# Recognizing a helical patch on acyl carrier protein

An arginine near the end of a Streptomyces acyl carrier protein places a positive charge beside a patch of alanines and branched hydrophobic residues. This mostly helical surface is the target of an antibody Fv.

Target: MATTRRETLEDLIHWRRDLPELRAALRRHTGPATVTFTRSHAAAALERTIAGLAIPSQLAAWTQAVHFEEDVDINDNDLDLLTQFLLELSTPELFTPVTLATCQHWLVRLRSTLDG

Starting Fv: VH: EVQLVESGGGLVQPGGSLRLSCAASEIDISEYAMRWVRQAPGKGLEWVSDIFLGDLTAYADSVKGRFSISRDNSKNTMYLQMSDLRAEDTAVYYCARFPLGLEPGEDVWGQGTTVTVSS VL: DIQMTQSPASLSASVGDRVTISCQASQDFQNLFNWYQHKPGRAPKLLIFDASKLDTGVPSRFSGSGSGTHFTLTISSLQPEDIATYYCLQRGNGQSTFGGGTKVEIK

The predicted pose of the binder on its target:
Amino acid sequence: MATTRRETLEDLIHWRRDLPELRAALRRHTGPATVTFTRSHAAAALERTIAGLAIPSQLAAWTQAVHFEEDVDINDNDLDLLTQFLLELSTPELFTPVTLATCQHWLVRLRSTLDG
Amino acid sequence: EVQLVESGGGLVQPGGSLRLSCAASEIDISEYAMRWVRQAPGKGLEWVSDIFLGDLTAYADSVKGRFSISRDNSKNTMYLQMSDLRAEDTAVYYCARFPLGLEPGEDVWGQGTTVTVSS
Amino acid sequence: DIQMTQSPASLSASVGDRVTISCQASQDFQNLFNWYQHKPGRAPKLLIFDASKLDTGVPSRFSGSGSGTHFTLTISSLQPEDIATYYCLQRGNGQSTFGGGTKVEIK
Repeated sequence: MATTRRETLEDLIHWRRDLPELRAALRRHTGPATVTFTRSHAAAALERTIAGLAIPSQLAAWTQAVHFEEDVDINDNDLDLLTQFLLELSTPELFTPVTLATCQHWLVRLRSTLDG
Repeated sequence: EVQLVESGGGLVQPGGSLRLSCAASEIDISEYAMRWVRQAPGKGLEWVSDIFLGDLTAYADSVKGRFSISRDNSKNTMYLQMSDLRAEDTAVYYCARFPLGLEPGEDVWGQGTTVTVSS
Repeated sequence: DIQMTQSPASLSASVGDRVTISCQASQDFQNLFNWYQHKPGRAPKLLIFDASKLDTGVPSRFSGSGSGTHFTLTISSLQPEDIATYYCLQRGNGQSTFGGGTKVEIK
């Protein structure tokens, strides 16, 4: 069954499928679509990795796919925070290695900035 | 007062089903991982299941395929659907908010609800 | 799958004694490791998270240490209110595993 581009973009930001499968699907589905990346998407990816359901290198690769996808917008309320999240985790060679400690630090940061 | 309150425990026959609820008051569960932990009579604590943001789930091998964890953030409530119950599932079941990342003071537990699987 | 060996299974000590409880994990999951206190008739209580950090309200006589596959909980000066069963827990590969528990009693 064919998946629409919007459905594939939703699967991407929710990390519902393996990244190679998502990339192939996005190449097949080229119509207009936009989805919004939110705090919840970032937090869920971090939790997946902390729980050991993904390894840090998989998180980095997923973050790169999200960061460089033109049809993924960032939630306006958290633009600076989520841009920094995507940039730092997608390009660890320019920042710090993505580790379990990095994931824990970011999860705390996402939660503490909600508190103000 | 910050509380988690379990309910839905009781006596059930082997092979039966039961749904446990974990209602949160004065805390929000939508931004946190949640878990079920159980203790059989005379035994230690045993992890049962976790639910993470994005409804990603994990289960102990002993309950995979029989138990299903879920939550309804609009009701601030987590559930454990138990099926094909066995005598070894007899335990006190605790729910907990499980902060992963991880500041002090965010771990919260309920007081438990008892499930007894017996003929 | 994580396997956890906690020792001793029980111990008896005097008020003021130093008590050490250990857990040996089958795999290294980078300090995703907690200690819990459980008193009869009450909910479990988190004492130590990330191997060594105290949770809010936990007395400073409790401390955690270790890395890799070997972790310890220490009570520097046992108090009567510390009578409980203590459990380690480790997370990894999407699983969580409690140790078998250590029942601490006062002589």

All structures and binding outcomes here are computational estimates, not measurements. Numbering runs sequentially along each chain, following no antibody convention.

In the starting model, that arginine, target R111, lies against heavy-chain Y32 and forms a salt bridge with heavy-chain E106. Heavy-chain F52, L53 and L56 cover the target from A43 to L53. Each step is compared with the template, the best design so far, which stays unchanged unless a variant improves on it.

## CDR-H3 and the adjoining light-chain loops

Step 1. If the binder is given heavy-chain E103V and light-chain L32I, it is predicted to bind worse. The glutamate rests on target V108 and the leucine on target L100. Both replacements branch close to the backbone and might fit differently, but the variant has no reliable pose to show which matters.

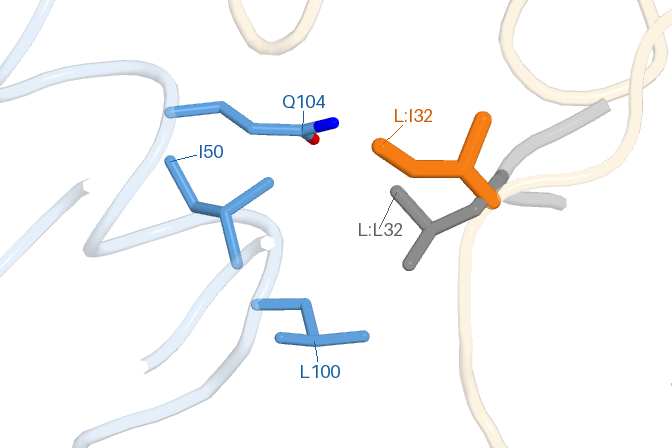
Light-chain L32I near target I50, L100 and Q104, with the old side chain gray, the new one orange and the target residues blue. The close-ups each come from a single predicted structure, whose polar contacts are dashed; only those that persist from model to model count as bonds in the text.

Step 2. If heavy-chain L100I and light-chain G94L are made, predicted binding is far poorer. The template's leucine sits against target E47 and I50, while its glycine forms a backbone hydrogen bond with target A51. The variant cannot be placed with confidence; leucine's shape, glycine's compactness or both may be needed.

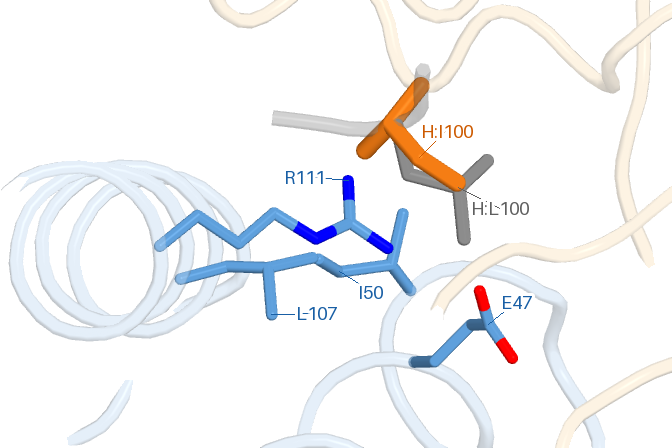
Heavy-chain L100I with target E47, I50, L107 and R111.

Step 3. Versus the template, the variant with heavy-chain G101E and light-chain Q30E is predicted to be the weaker binder. The glycine skims target Q104, L107, V108 and R111, and the glutamine grazes target L100. A carboxylate near those nonpolar groups could be costly to desolvate, though no dependable pose confirms this.

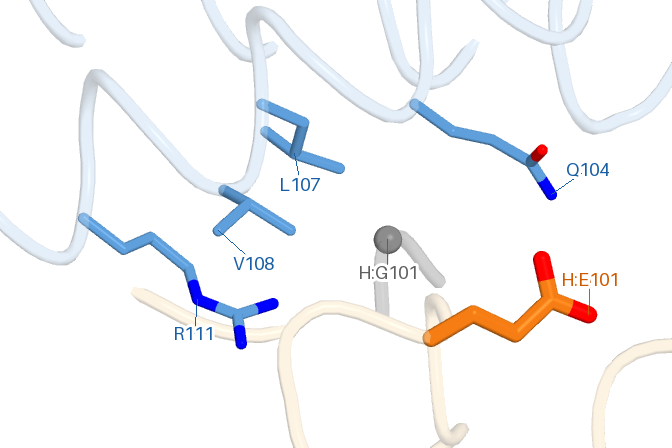
Heavy-chain G101E laid onto the template's pose, beside target Q104, L107, V108 and R111.

Step 4. The mutant with heavy-chain G101M and light-chain N93G looks like a wash in the predictions, so the template stays. The methionine finds no lasting partner. Light-chain position 93 goes from brushing target A51 and G52 to a backbone hydrogen bond with G52. Light-chain R91 settles against target A51, but light-chain G94 loses its bond there. These gains and losses may cancel.

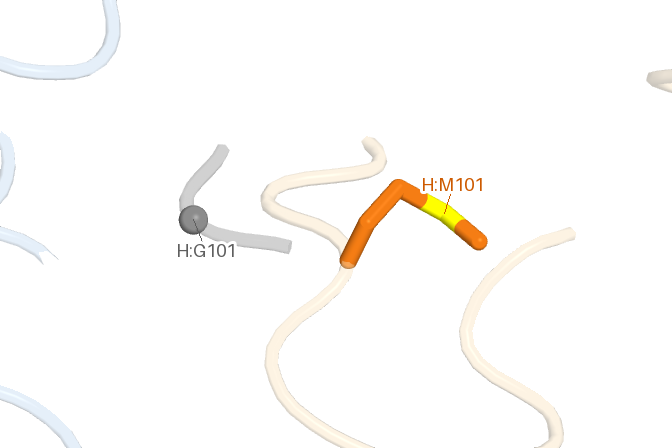
Heavy-chain G101M, with the template laid onto the variant's pose and no target residue near enough to draw.

Step 5. The variant with heavy-chain A33G and L100V is expected to bind far less avidly than the template. The alanine only just reaches target E47, which the leucine covers along with target I50. No trustworthy pose emerges, but shortening both side chains plausibly leaves this patch underfilled.

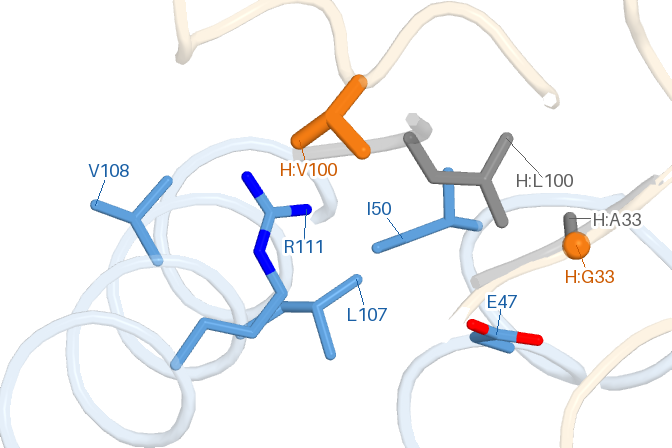
Heavy-chain L100V and A33G laid onto the template's pose, with target E47, I50, L107, V108 and R111.

## Around target E47 and A51

Step 6. Given light-chain Q30Y and G92W, the binder is predicted to bind far worse. The glutamine makes marginal contact with target L100, and the glycine has no consistent partner. Two aromatic side chains may crowd this edge or reshape its loops, although their placement is uncertain.

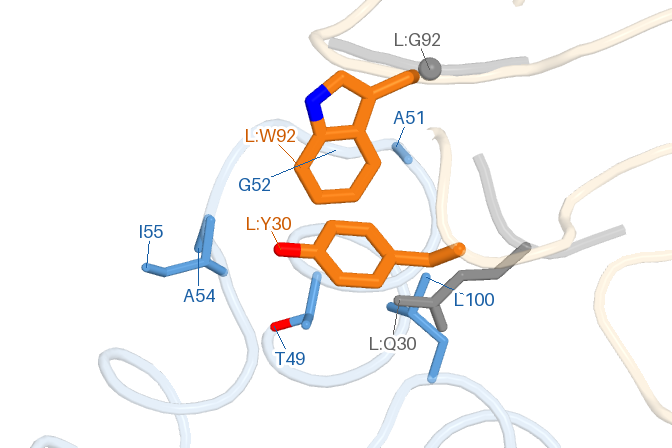
Light-chain G92W and Q30Y near target T49, A51, G52, A54, I55 and L100.

Step 7. If heavy-chain Y32R and F52W are made, binding is expected to be much poorer. The tyrosine lies against target R111, where a second arginine could be repelled. The phenylalanine fits among target E47, A51 and L53, where tryptophan may be too broad. Without a credible pose, both explanations remain inferences.

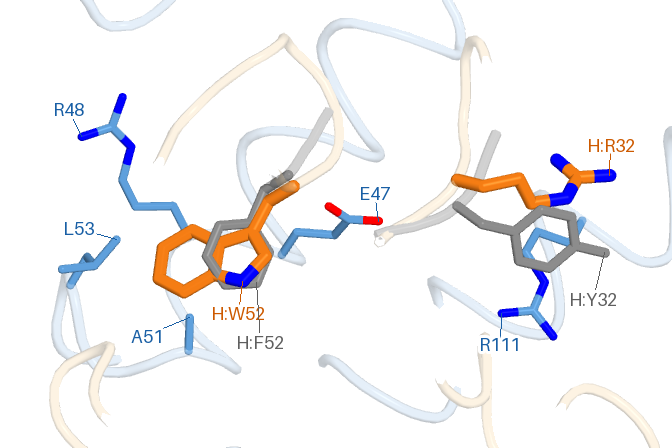
Heavy-chain F52W and Y32R laid onto the template's pose, with target E47, R48, A51, L53 and R111.

Step 8. Against the template, the variant with heavy-chain G101K and light-chain N93E is modelled as much the weaker binder. The glycine lies near target R111, which might repel lysine, and the asparagine near target A51 and G52, which offer glutamate no countercharge. The new contacts are unresolved, but a charge penalty would fit the tolerated, uncharged pair of step 4.

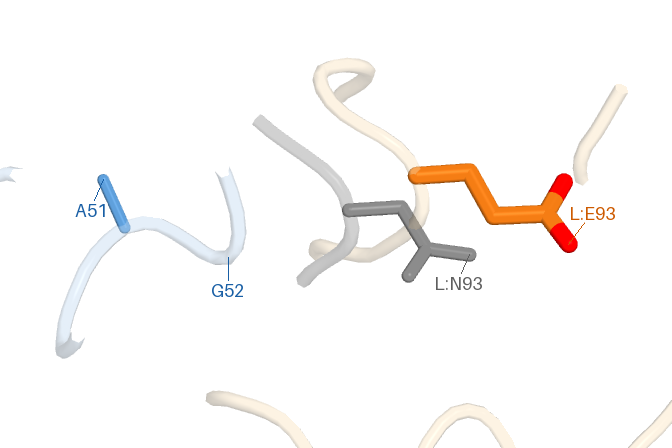
Light-chain N93E beside target A51 and G52.

Step 9. The mutant with light-chain L32F and R91K looks like a setback in predicted binding. The leucine leans on target L100, while the arginine brushes target I50 and A51. A rigid ring may fit the leucine's space poorly, but no reliable pose emerges, and the lysine could equally be responsible.

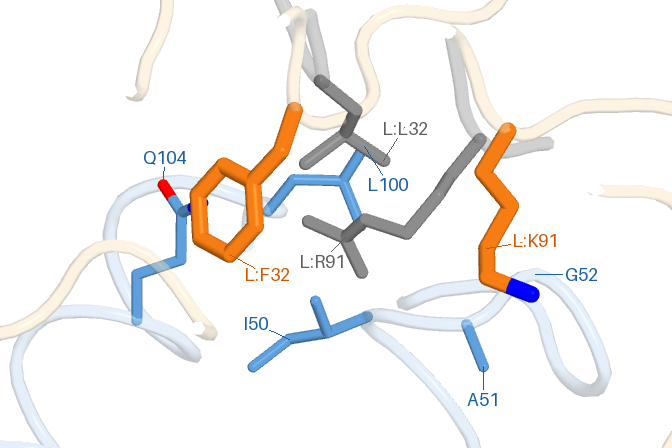
Light-chain L32F and R91K laid onto the template's pose, with target I50, A51, G52, L100 and Q104.

Step 10. The variant with heavy-chain L53T and L100K is predicted to bind far less tightly than the template. The first leucine covers target A43, A44 and E47, also hydrogen-bonding to E47 through its backbone; the second covers target E47 and I50. Although lysine could pair with that glutamate, no convincing pose results, suggesting that nonpolar packing matters more here.

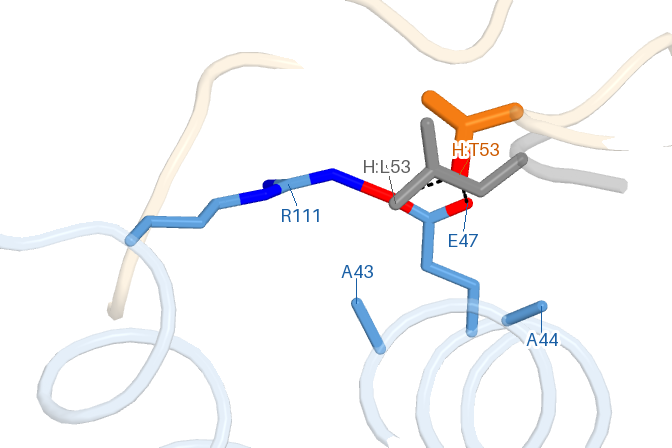
Heavy-chain L53T with target A43, A44, E47 and R111.

## CDR-L1, CDR-L3 and the heavy-chain margins

Step 11. If the binder receives heavy-chain P99N and light-chain L32I, it is expected to bind better, and both changes enter the template. The proline grazes target R111, whereas the asparagine holds no steady contact. The isoleucine trades packing on target L100 for glancing contacts with target I50, L100 and Q104. Light-chain G94 loses its bond to target A51, whose backbone now bonds to light-chain R91. These contacts do not explain the gain. L32I also appears in the unfavorable step 1, so its partner change seems to matter.

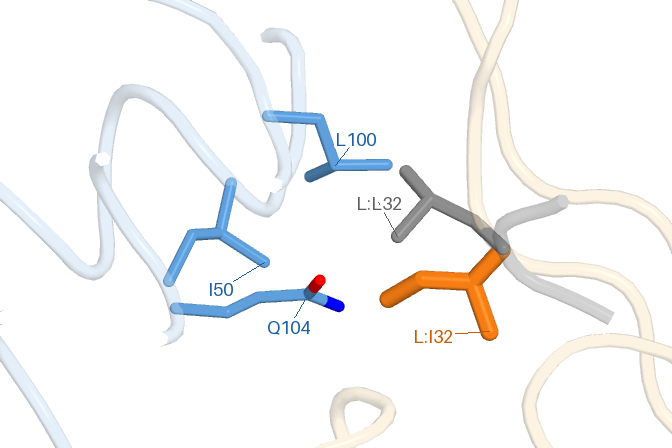
Light-chain L32I beside target I50, L100 and Q104.

Step 12. If light-chain Q30E and R91M are made, computed binding is far better, and this variant becomes the template. The glutamate, like the glutamine, only skims target L100. The methionine gives up arginine's bond to target A51 and has no stable target contact. Yet light-chain N93 and G94 both gain backbone bonds to A51, and light-chain I32 closes onto target L100. Removing the arginine may let CDR-L3 seat better, though neither change is tested alone.

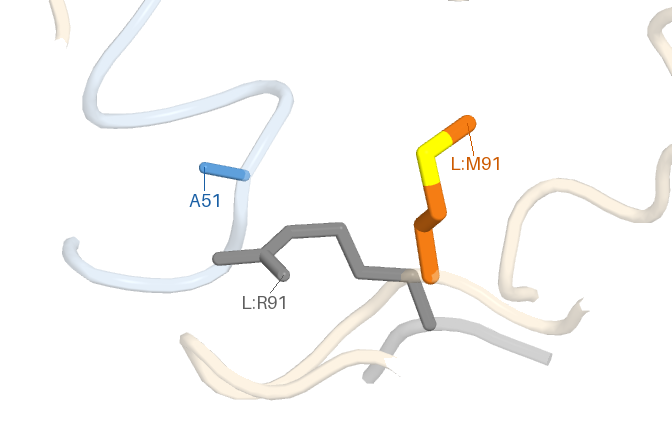
Light-chain R91M beside target A51.

Step 13. Versus this template, the light-chain G92L and G94I variant is predicted to be by far the weaker binder. Position 92 still grazes target A51, and position 94 keeps its backbone bond there. Heavy-chain F52 loses target L53, while heavy-chain E31 gains target L114, heavy-chain G101 bonds to target Q104, and light-chain M91 meets target A51. The contacts do not account for so large a drop; the loop may need glycine's backbone freedom.

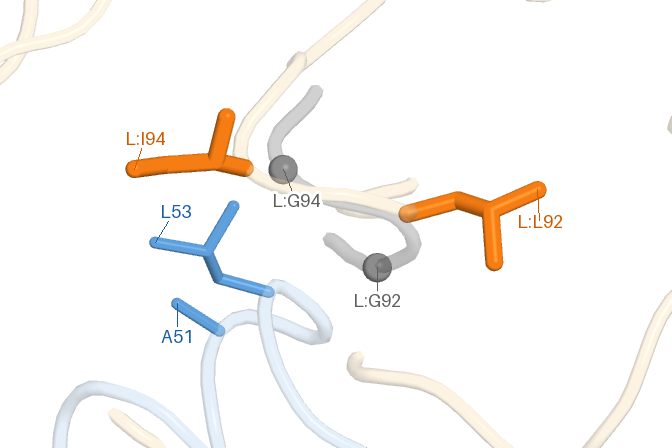
Light-chain G94I and G92L near target A51 and L53.

Step 14. The mutant with heavy-chain G54K and light-chain G94L looks like a large loss in predicted binding. The first glycine lies at the fringe of target A44, and the second bonds to target A51. The variant's pose is uncertain, but added bulk may obstruct either close approach.

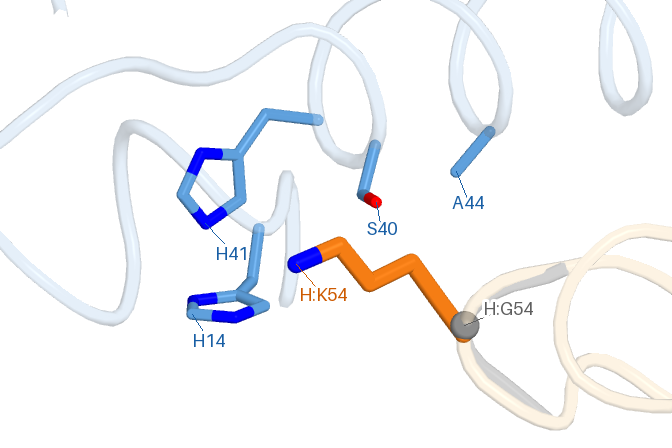
Heavy-chain G54K laid onto the template's pose, with target H14, S40, H41 and A44.

## The whole interface

The best design comes from step 12 and carries heavy-chain P99N with light-chain Q30E, L32I and R91M. Its interface is confidently modelled, and it is predicted to bind far better than the starting Fv.

Final Fv: VH: EVQLVESGGGLVQPGGSLRLSCAASEIDISEYAMRWVRQAPGKGLEWVSDIFLGDLTAYADSVKGRFSISRDNSKNTMYLQMSDLRAEDTAVYYCARFNLGLEPGEDVWGQGTTVTVSS VL: DIQMTQSPASLSASVGDRVTISCQASQDFENIFNWYQHKPGRAPKLLIFDASKLDTGVPSRFSGSGSGTHFTLTISSLQPEDIATYYCLQMGNGQSTFGGGTKVEIK

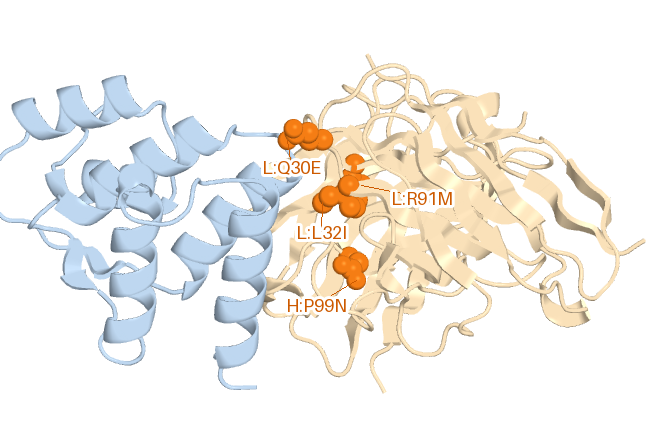
The final complex, with the target pale blue, the binder pale orange and the changed side chains as orange spheres.

The predictions favor nonpolar cover from target A43 to L53, supplied by heavy-chain F52 and the heavy-chain leucines at 53, 56 and 100. On the other helix, heavy-chain L102 lies against target Q104, L107 and V108, with heavy-chain E103 also on V108. Target R111 is met by an aromatic ring and a carboxylate, heavy-chain Y32 and E106.

In the light chain, they favor an aliphatic residue at 32 against target L100, and backbone bonds from N93 and G94 to target A51, seen together when E30 and M91 are present. They disfavor pairs of changes that replace heavy-chain L100, put a charge on heavy-chain position 101, enlarge heavy-chain F52 or light-chain L32, or add bulk at light-chain G92 or G94.